Client: The target is ribosome-binding factor A from Chloroflexota: MARTREISKQRIQEGLHQVLADLLRLELRDERLQFVTITSVALDAALATAEVWVCAPAGKPNLQSKILAALDENSPLLRRELAARVRLRRIPALRFRWDPAPDHAAHMEDLIASLPDAHA

The starting design is a 91-residue minibinder: MSEKLRRLLWIARKIKELIDKGKLNSEDLMQGMLYLVDQIRAAGYDDEEAISELRELYRQLRNGDISYREAKRKFYRVVRYLIRKLEARAQ

This is the structural model for those sequences.
């Protein structure tokens, strides 16, 4: 019983994650969101609210607040696009959270560069 | 095979090497999981199951719901899986 509900919630979370990531990458025309990565989506038990964790490459001061404001401004559009793409009776409210894991690309590229010359 | 897929294979091999040499602490594993998802998608190799597993591992490790050792083992399995699939396409 509990395992089936948890598996269903996980599948819904992954569907929301994938669609939101695609929307940010391909459909939104807000330049503030161009390099935003969704790192996770967590639904509450009632499936009424989705916590959407985001990050972006390190850079300008106040980038976090600008991105979160842009996401909040686009939330009605994102929810409408979710309704068109996911088969849920009710689209959860979106609550955006900052994930302090910035610039993972640069970090990993530095670690890879630290390896001995194993050329591609 | 496309240049993007060759780069993904190269990246997966480098990540495997980092793991084999014990060069990834817990924070590095988390960042590696996100990086690999980004690289899979950038290559146009949208393996939904691999992406889903990497994202779930990231969430579990961030939340403390999985040990470092178990997260490393599962991440390594996904990396090896990707190498095998991409090598099959390379020839």
């Amino acid at each position: 019983m509990a395992r089936t509900r948890e598996i269903s919630k996980q599948r819904i979370q992954e569907g929301l994650h994938q669609v939101l990531a695609d929307l940010l990458r391909l459909e939104l025309r807000d330049e503030r969101l161009q390099f935003v990565t969704i790192t996770s989506v967590a639904l509450d038990a009632a499936l009424a609210t989705a916590e959407v964790w985001v990050c972006a490459p390190a850079g300008k001061p106040n980038l976090q607040s600008k991105i979160l404001a842009a996401l909040d401004e686009n939330s009605p559009l994102l929810r409408r696009e979710l309704a068109a793409r996911v088969r849920l009776r009710r689209i959860p409210a979106l609550r955006f959270r900052w994930d302090p894991a910035p610039d993972h690309a640069a970090h990993m590229e530095d670690l890879i560069a630290s390896l001995p010359d194993a050329h591609a | 095979m496309s240049e993007k897929l060759r780069r993904l294979l190269w990246i997966a091999r480098k990540i495997k090497e980092l793991i084999d040499k014990g060069k990834l602490n817990s924070e590095d594993l988390m960042q590696g999981m996100l990086y690999l998802v980004d690289q899979i998608r950038a290559a146009g190799y949208d393996d939904e199951e691999a992406i889903s597993e990497l994202r779930e591992l990231y969430r579990q490790l961030r939340n403390g719901d999985i040990s470092y050792r178990e997260a490393k083992r599962k991440f390594y399995r996904v990396v090896r899986y990707l190498i095998r699939k991409l090598e099959a396409r390379a020839q």

How does it sit?

Consultant: All structures and binding effects here are computed predictions, so experiments might show something different. On binder helix 1, W10, K14, E17 and L18 cover a greasy patch around target L111, I112 and L115. Helix 2 lays D28, Q31, L34, Y35 and D38 along the target helix bearing H104, H107 and M108. On helix 3, R62 hydrogen-bonds to target S40 and forms a salt bridge with target D99.

Client: The first step makes binder edits E27F and D28E. E27 has no steady contact, while D28 hydrogen-bonds to target H107 and touches L111. Would the variant outcompete the starting design?

Consultant: Yes, it is predicted to, and both edits carry forward. The pose shifts: F27 lies against target W98, D99 and P100, E28 against H107 and L111, and binder M30 and Q31 reach target P100. The ring plausibly suits that tryptophan and proline surface, though neither edit is tested alone.

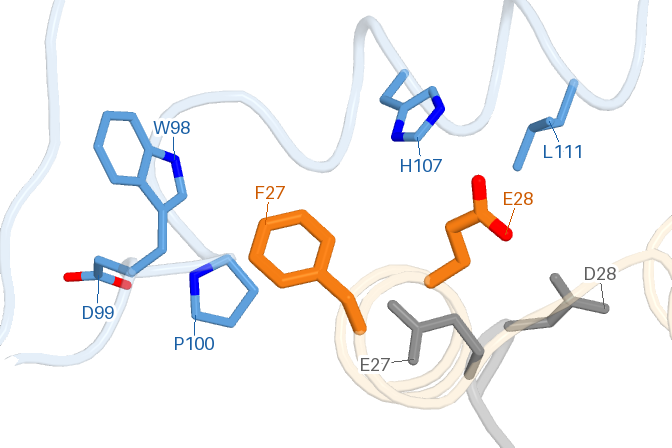
E27F and D28E beside target W98, P100, H107 and L111, with old side chains gray, new ones orange and target residues blue. These views use one predicted model apiece and draw its polar contacts as dashes; the description keeps to bonds found in a majority of the models.

Client: Next come R6Y, S26E and E56G, at positions without steady target contact. Do they do anything to binding at all?

Consultant: Yes, they strengthen predicted binding, making this the best design so far. The new residues don't engage the target either. Binder L24 now touches target M108, but the contacts don't clearly explain the gain.

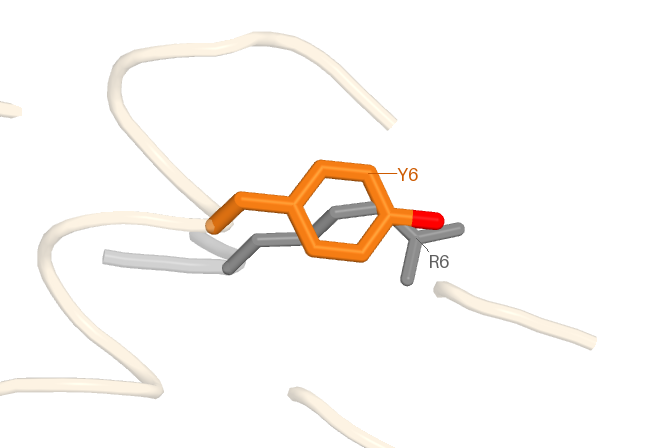
R6Y, with no target residue near enough to draw.

Client: K14 rests on target I112 and L115, and E17 on L115. What is the expected binding consequence of K14I with E17Y?

Consultant: Decline, and a large one. Y17 still meets target L115, but I14 keeps only target I112. Lysine's long carbon chain may span the patch better than branched isoleucine, though E17Y could share the blame.

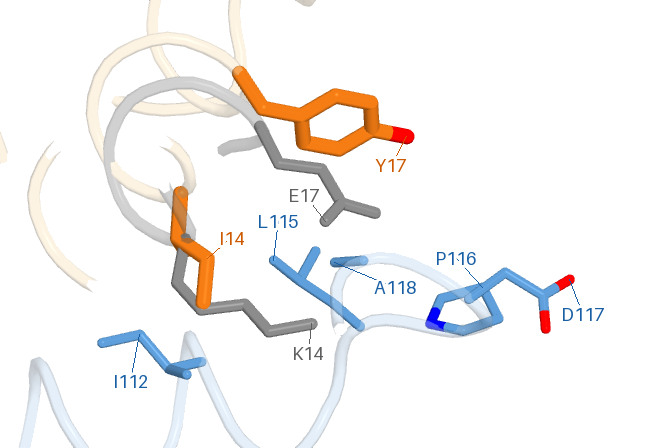
K14I and E17Y near target I112, L115 and P116.

Client: F27 covers target W98, D99 and P100, while R62 hydrogen-bonds to target S40 and leans on W53. What do F27L and R62N do to affinity?

Consultant: They reduce predicted affinity sharply, and no reliable pose emerges. Losing both a broad ring and arginine's reach may loosen the hold on that region.

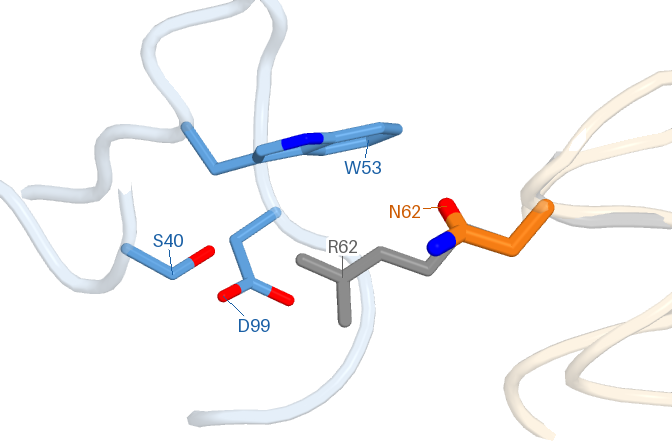
R62N near target S40, W53 and D99, with the variant overlaid on the earlier pose.

Client: E17 touches target L115, and Y58 touches target P100. True or false: with E17H and Y58E, the binder falls short of the best design so far.

Consultant: True, it is predicted to bind far less well. Its placement is uncertain, but glutamate may be a poor substitute for an aromatic ring against proline. The effect of E17H can't be separated.

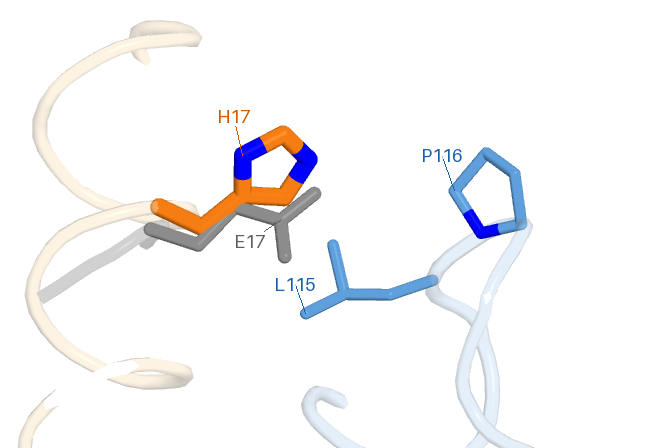
E17H near target L115 and P116.

Client: Take K14S, V37A and N63S. Only K14 has steady contacts, with target I112 and L115. Would this variant bind less well?

Consultant: Yes, less well in the predictions. S14 touches target I112 but misses L115, as I14 does, and the other two still make no lasting contact. That again suggests reach matters at position 14.

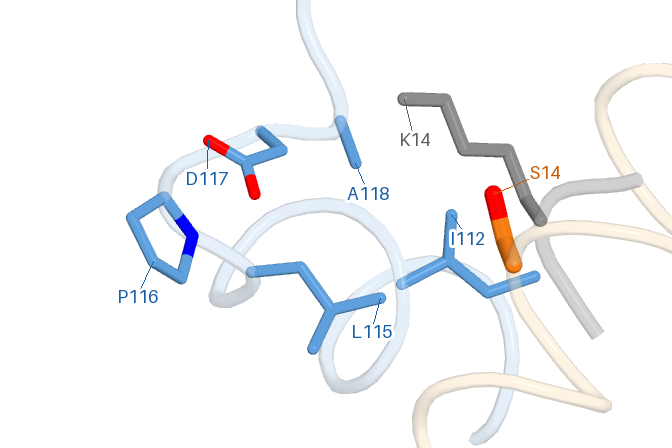
K14S near target I112, L115 and P116.

Client: Now F27M, Y35R and D38N. F27 sits on target W98 through P100, Y35 on target A105, M108 and E109, and D38 hydrogen-bonds to target H104. Would this outcompete the best design so far?

Consultant: No, it is expected to lose heavily. In a shifted pose, M27 touches only target A101, and N38 loses the hydrogen bond. R35 keeps target M108 and forms a salt bridge with E109, apparently too little compensation.

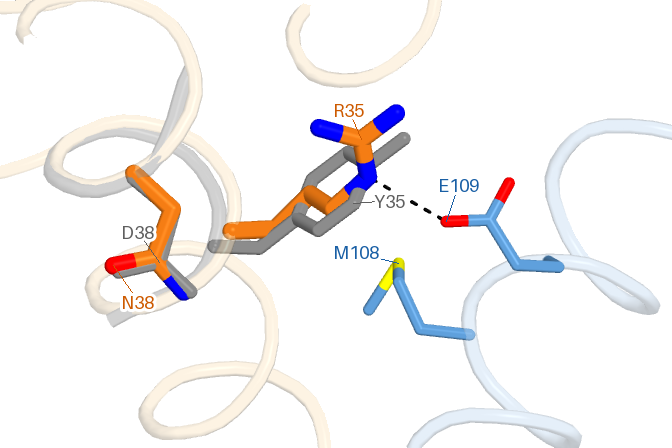
Y35R and D38N with target M108 and E109, the old binder overlaid on the new pose.

Client: L18 nestles against target L111 and L115, while E28 hydrogen-bonds to target H107 and touches L111. Do L18I and E28V affect binding at all?

Consultant: Yes, they greatly weaken modelled binding, leaving no trustworthy pose. Both new side chains branch close to the backbone, which may suit these helices poorly, and valine's cannot hydrogen-bond.

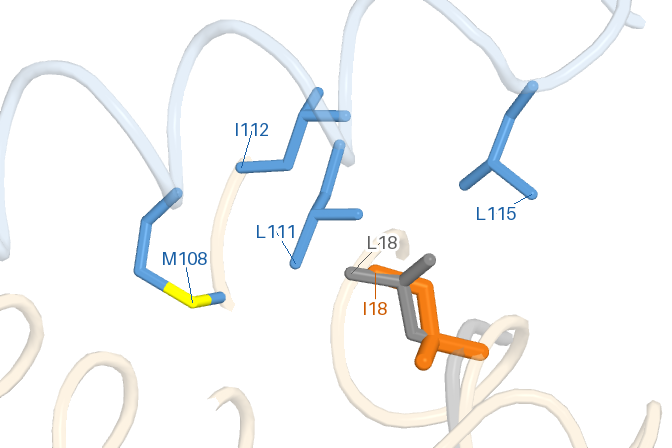
L18I near target M108, L111, I112 and L115, with the variant overlaid on the earlier pose.

Client: F27I and R62H replace the ring on target W98 through P100 and the arginine on target S40 and W53. A verdict on the predicted effect?

Consultant: Decline. I27 keeps only target P100, and H62 keeps target W53 without the bond to S40. Both replacements probably reach too little of the surface.

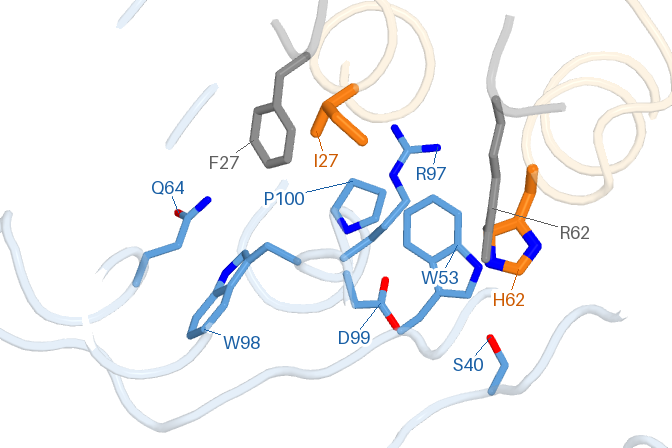
F27I and R62H among target S40, W53, W98, D99 and P100.

Client: Suppose F27I, at that same patch, comes with R41E, where the arginine currently has no steady partner. What happens to affinity?

Consultant: Computed affinity falls. I27 touches target Q64 and W98, E41 stays unengaged, and binder Q31 and R62 lose hydrogen bonds. The ring may help seat those other residues.

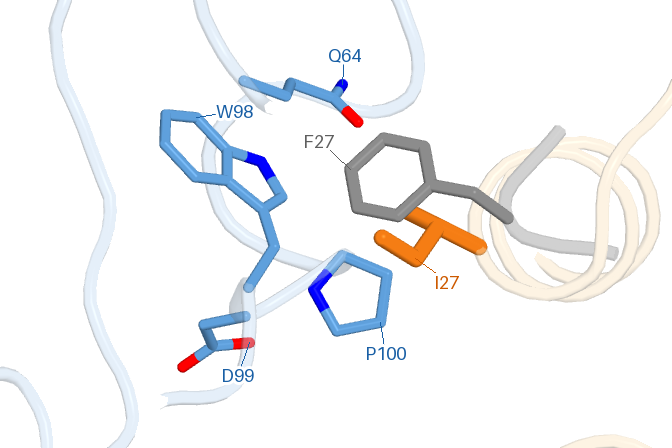
F27I near target Q64, W98, D99 and P100.

Client: E28 hydrogen-bonds to target H107, and R62 to target S40. True or false: with E28A and R62N, the binder no longer holds as well.

Consultant: True, and the predicted drop is large. A28 only grazes the target helix. N62 keeps target W53 and gains a backbone hydrogen bond with R97, but loses S40. Shortening either side chain could be responsible.

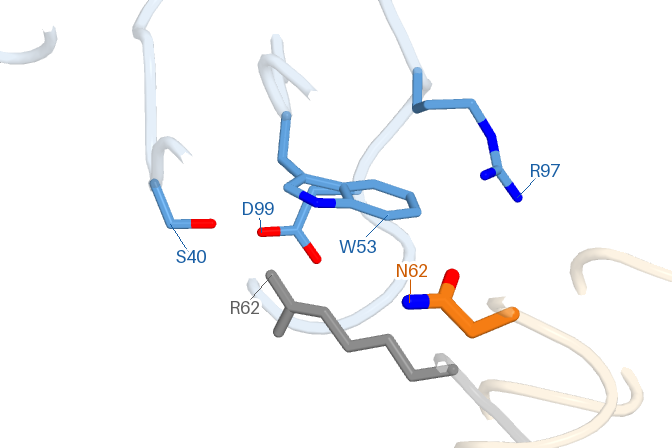
R62N near target S40, W53, R97 and D99.

Client: Consider L18F, L24Q and Q31E. L18 meets target L111 and L115, loop residue L24 meets target M108, and Q31 hydrogen-bonds to target D103, H107 and the P100 backbone. Would this bind less well?

Consultant: Yes, far less well by prediction, with no dependable pose. Charged glutamate can't donate hydrogen bonds as glutamine does, and might repel target D103. Either leucine edit could also disturb the packing.

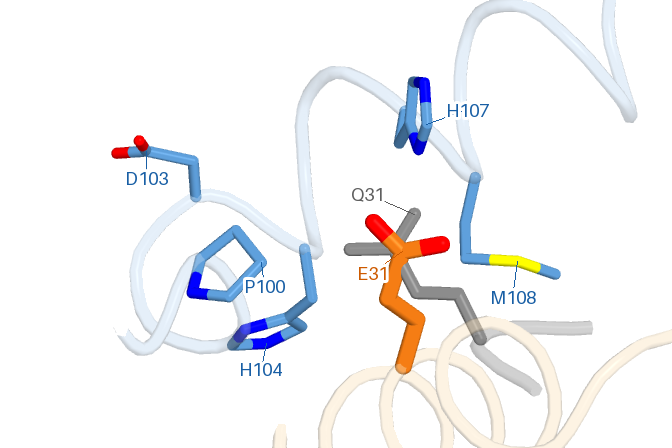
Q31E among target P100, D103, H104, H107 and M108.

Client: K14 spans target I112 and L115, and G32 just brushes target M108. Would a variant with K14Y and G32F outcompete the best design so far?

Consultant: No, it is expected to lose by a wide margin. Its position on the target is unresolved, but two bulky rings, one replacing tiny glycine, could crowd the interface.

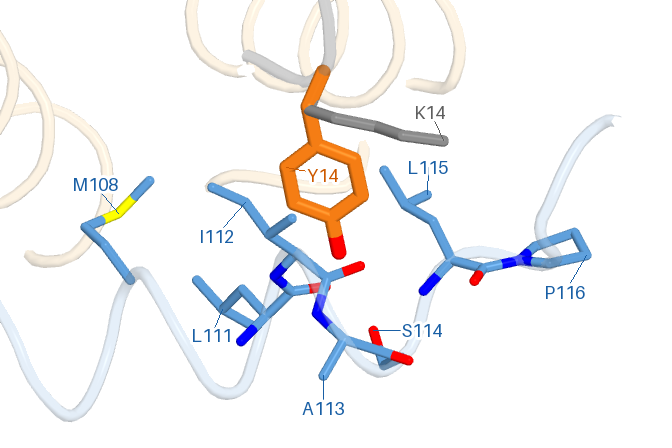
K14Y near target M108, I112 and L115, with the variant overlaid on the earlier pose.

Client: K21 skims target L115 and P116, and L34 presses on target A101 and H104. Do K21H and L34Q change binding at all?

Consultant: Yes, predicted binding is much weaker, and no convincing pose appears. Polar glutamine may spoil leucine's nonpolar fit, although K21H may contribute.

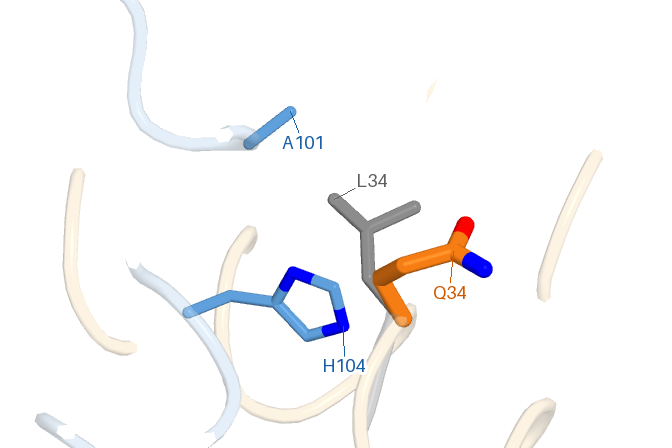
L34Q near target A101 and H104, with the variant overlaid on the earlier pose.

Client: E17 lies against target L115, and D38 hydrogen-bonds to target H104. Your prediction for E17L with D38N?

Consultant: Decline, a steep one, with no reliable pose to inspect. The histidine may prefer a charged aspartate to a neutral amide, which would fit both D38N variants, but neither isolates that edit.

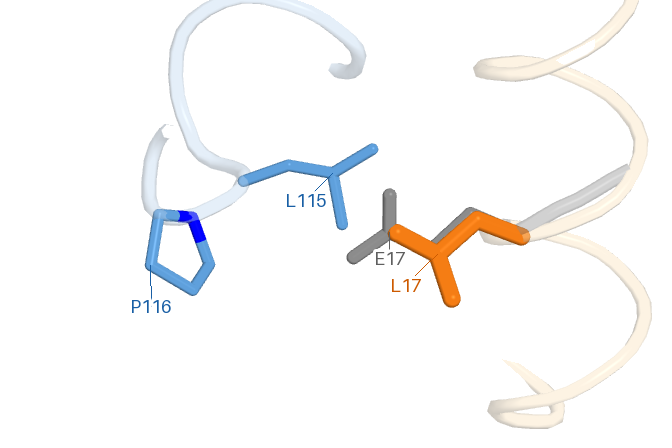
E17L near target L115 and P116, with the variant overlaid on the earlier pose.

Client: V37A and R41E alter helix 2 residues that lack steady target contacts. What do they do to affinity?

Consultant: They raise predicted affinity, and both are kept. Neither new residue engages the target, and binder L24 leaves target M108, so contacts don't explain the gain. Both edits appear in earlier losing steps, which hints that the edits accompanying them cause those losses.

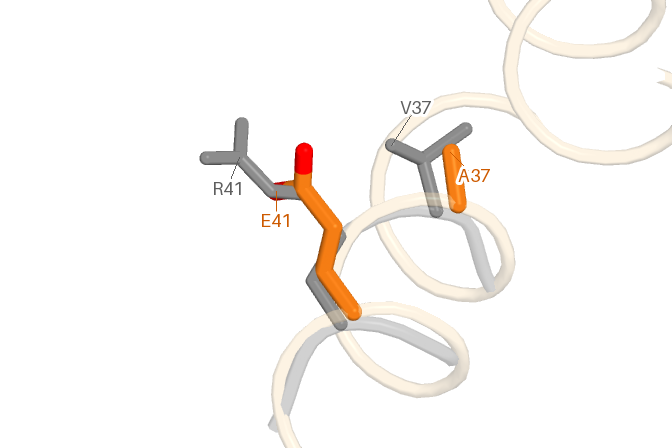
V37A and R41E, with no target residue near enough to draw.

Client: Which design is best overall?

Consultant: That one, predicted to bind far better than the start, with a confidently modelled interface. It carries R6Y, S26E, E27F, D28E, V37A, R41E and E56G: MSEKLYRLLWIARKIKELIDKGKLNEFELMQGMLYLADQIEAAGYDDEEAISELRGLYRQLRNGDISYREAKRKFYRVVRYLIRKLEARAQ

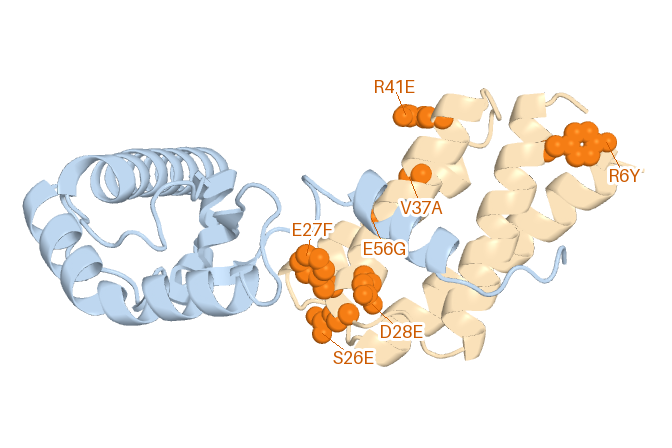
The final complex, with the target pale blue, the binder pale orange and side chains that differ from the start as orange spheres.

Client: So what does this target want from a binder?

Consultant: Since edits come in groups, preferences at single positions are inferred. The predictions favor an aromatic F27 against target W98 through P100, with M30 alongside and Q31's amide bonding to the target backbone. Along the target helix, they favor acidic E28 and D38 by its histidines, nonpolar L34, and aromatic Y35 over target M108. Binder W10, L18 and the carbon stems of K14 and E17 cover the target's greasy patch, while the long, positive R62 reaches target S40, W53 and D99.

They disfavor losing the ring at binder position 27, shortening 62, and putting small nonpolar residues at 28. Variants with an acid at 31 or 58, bulk at 32, a polar residue at 34, or replacements at 14, 17 or 18 also fare worse in the predictions.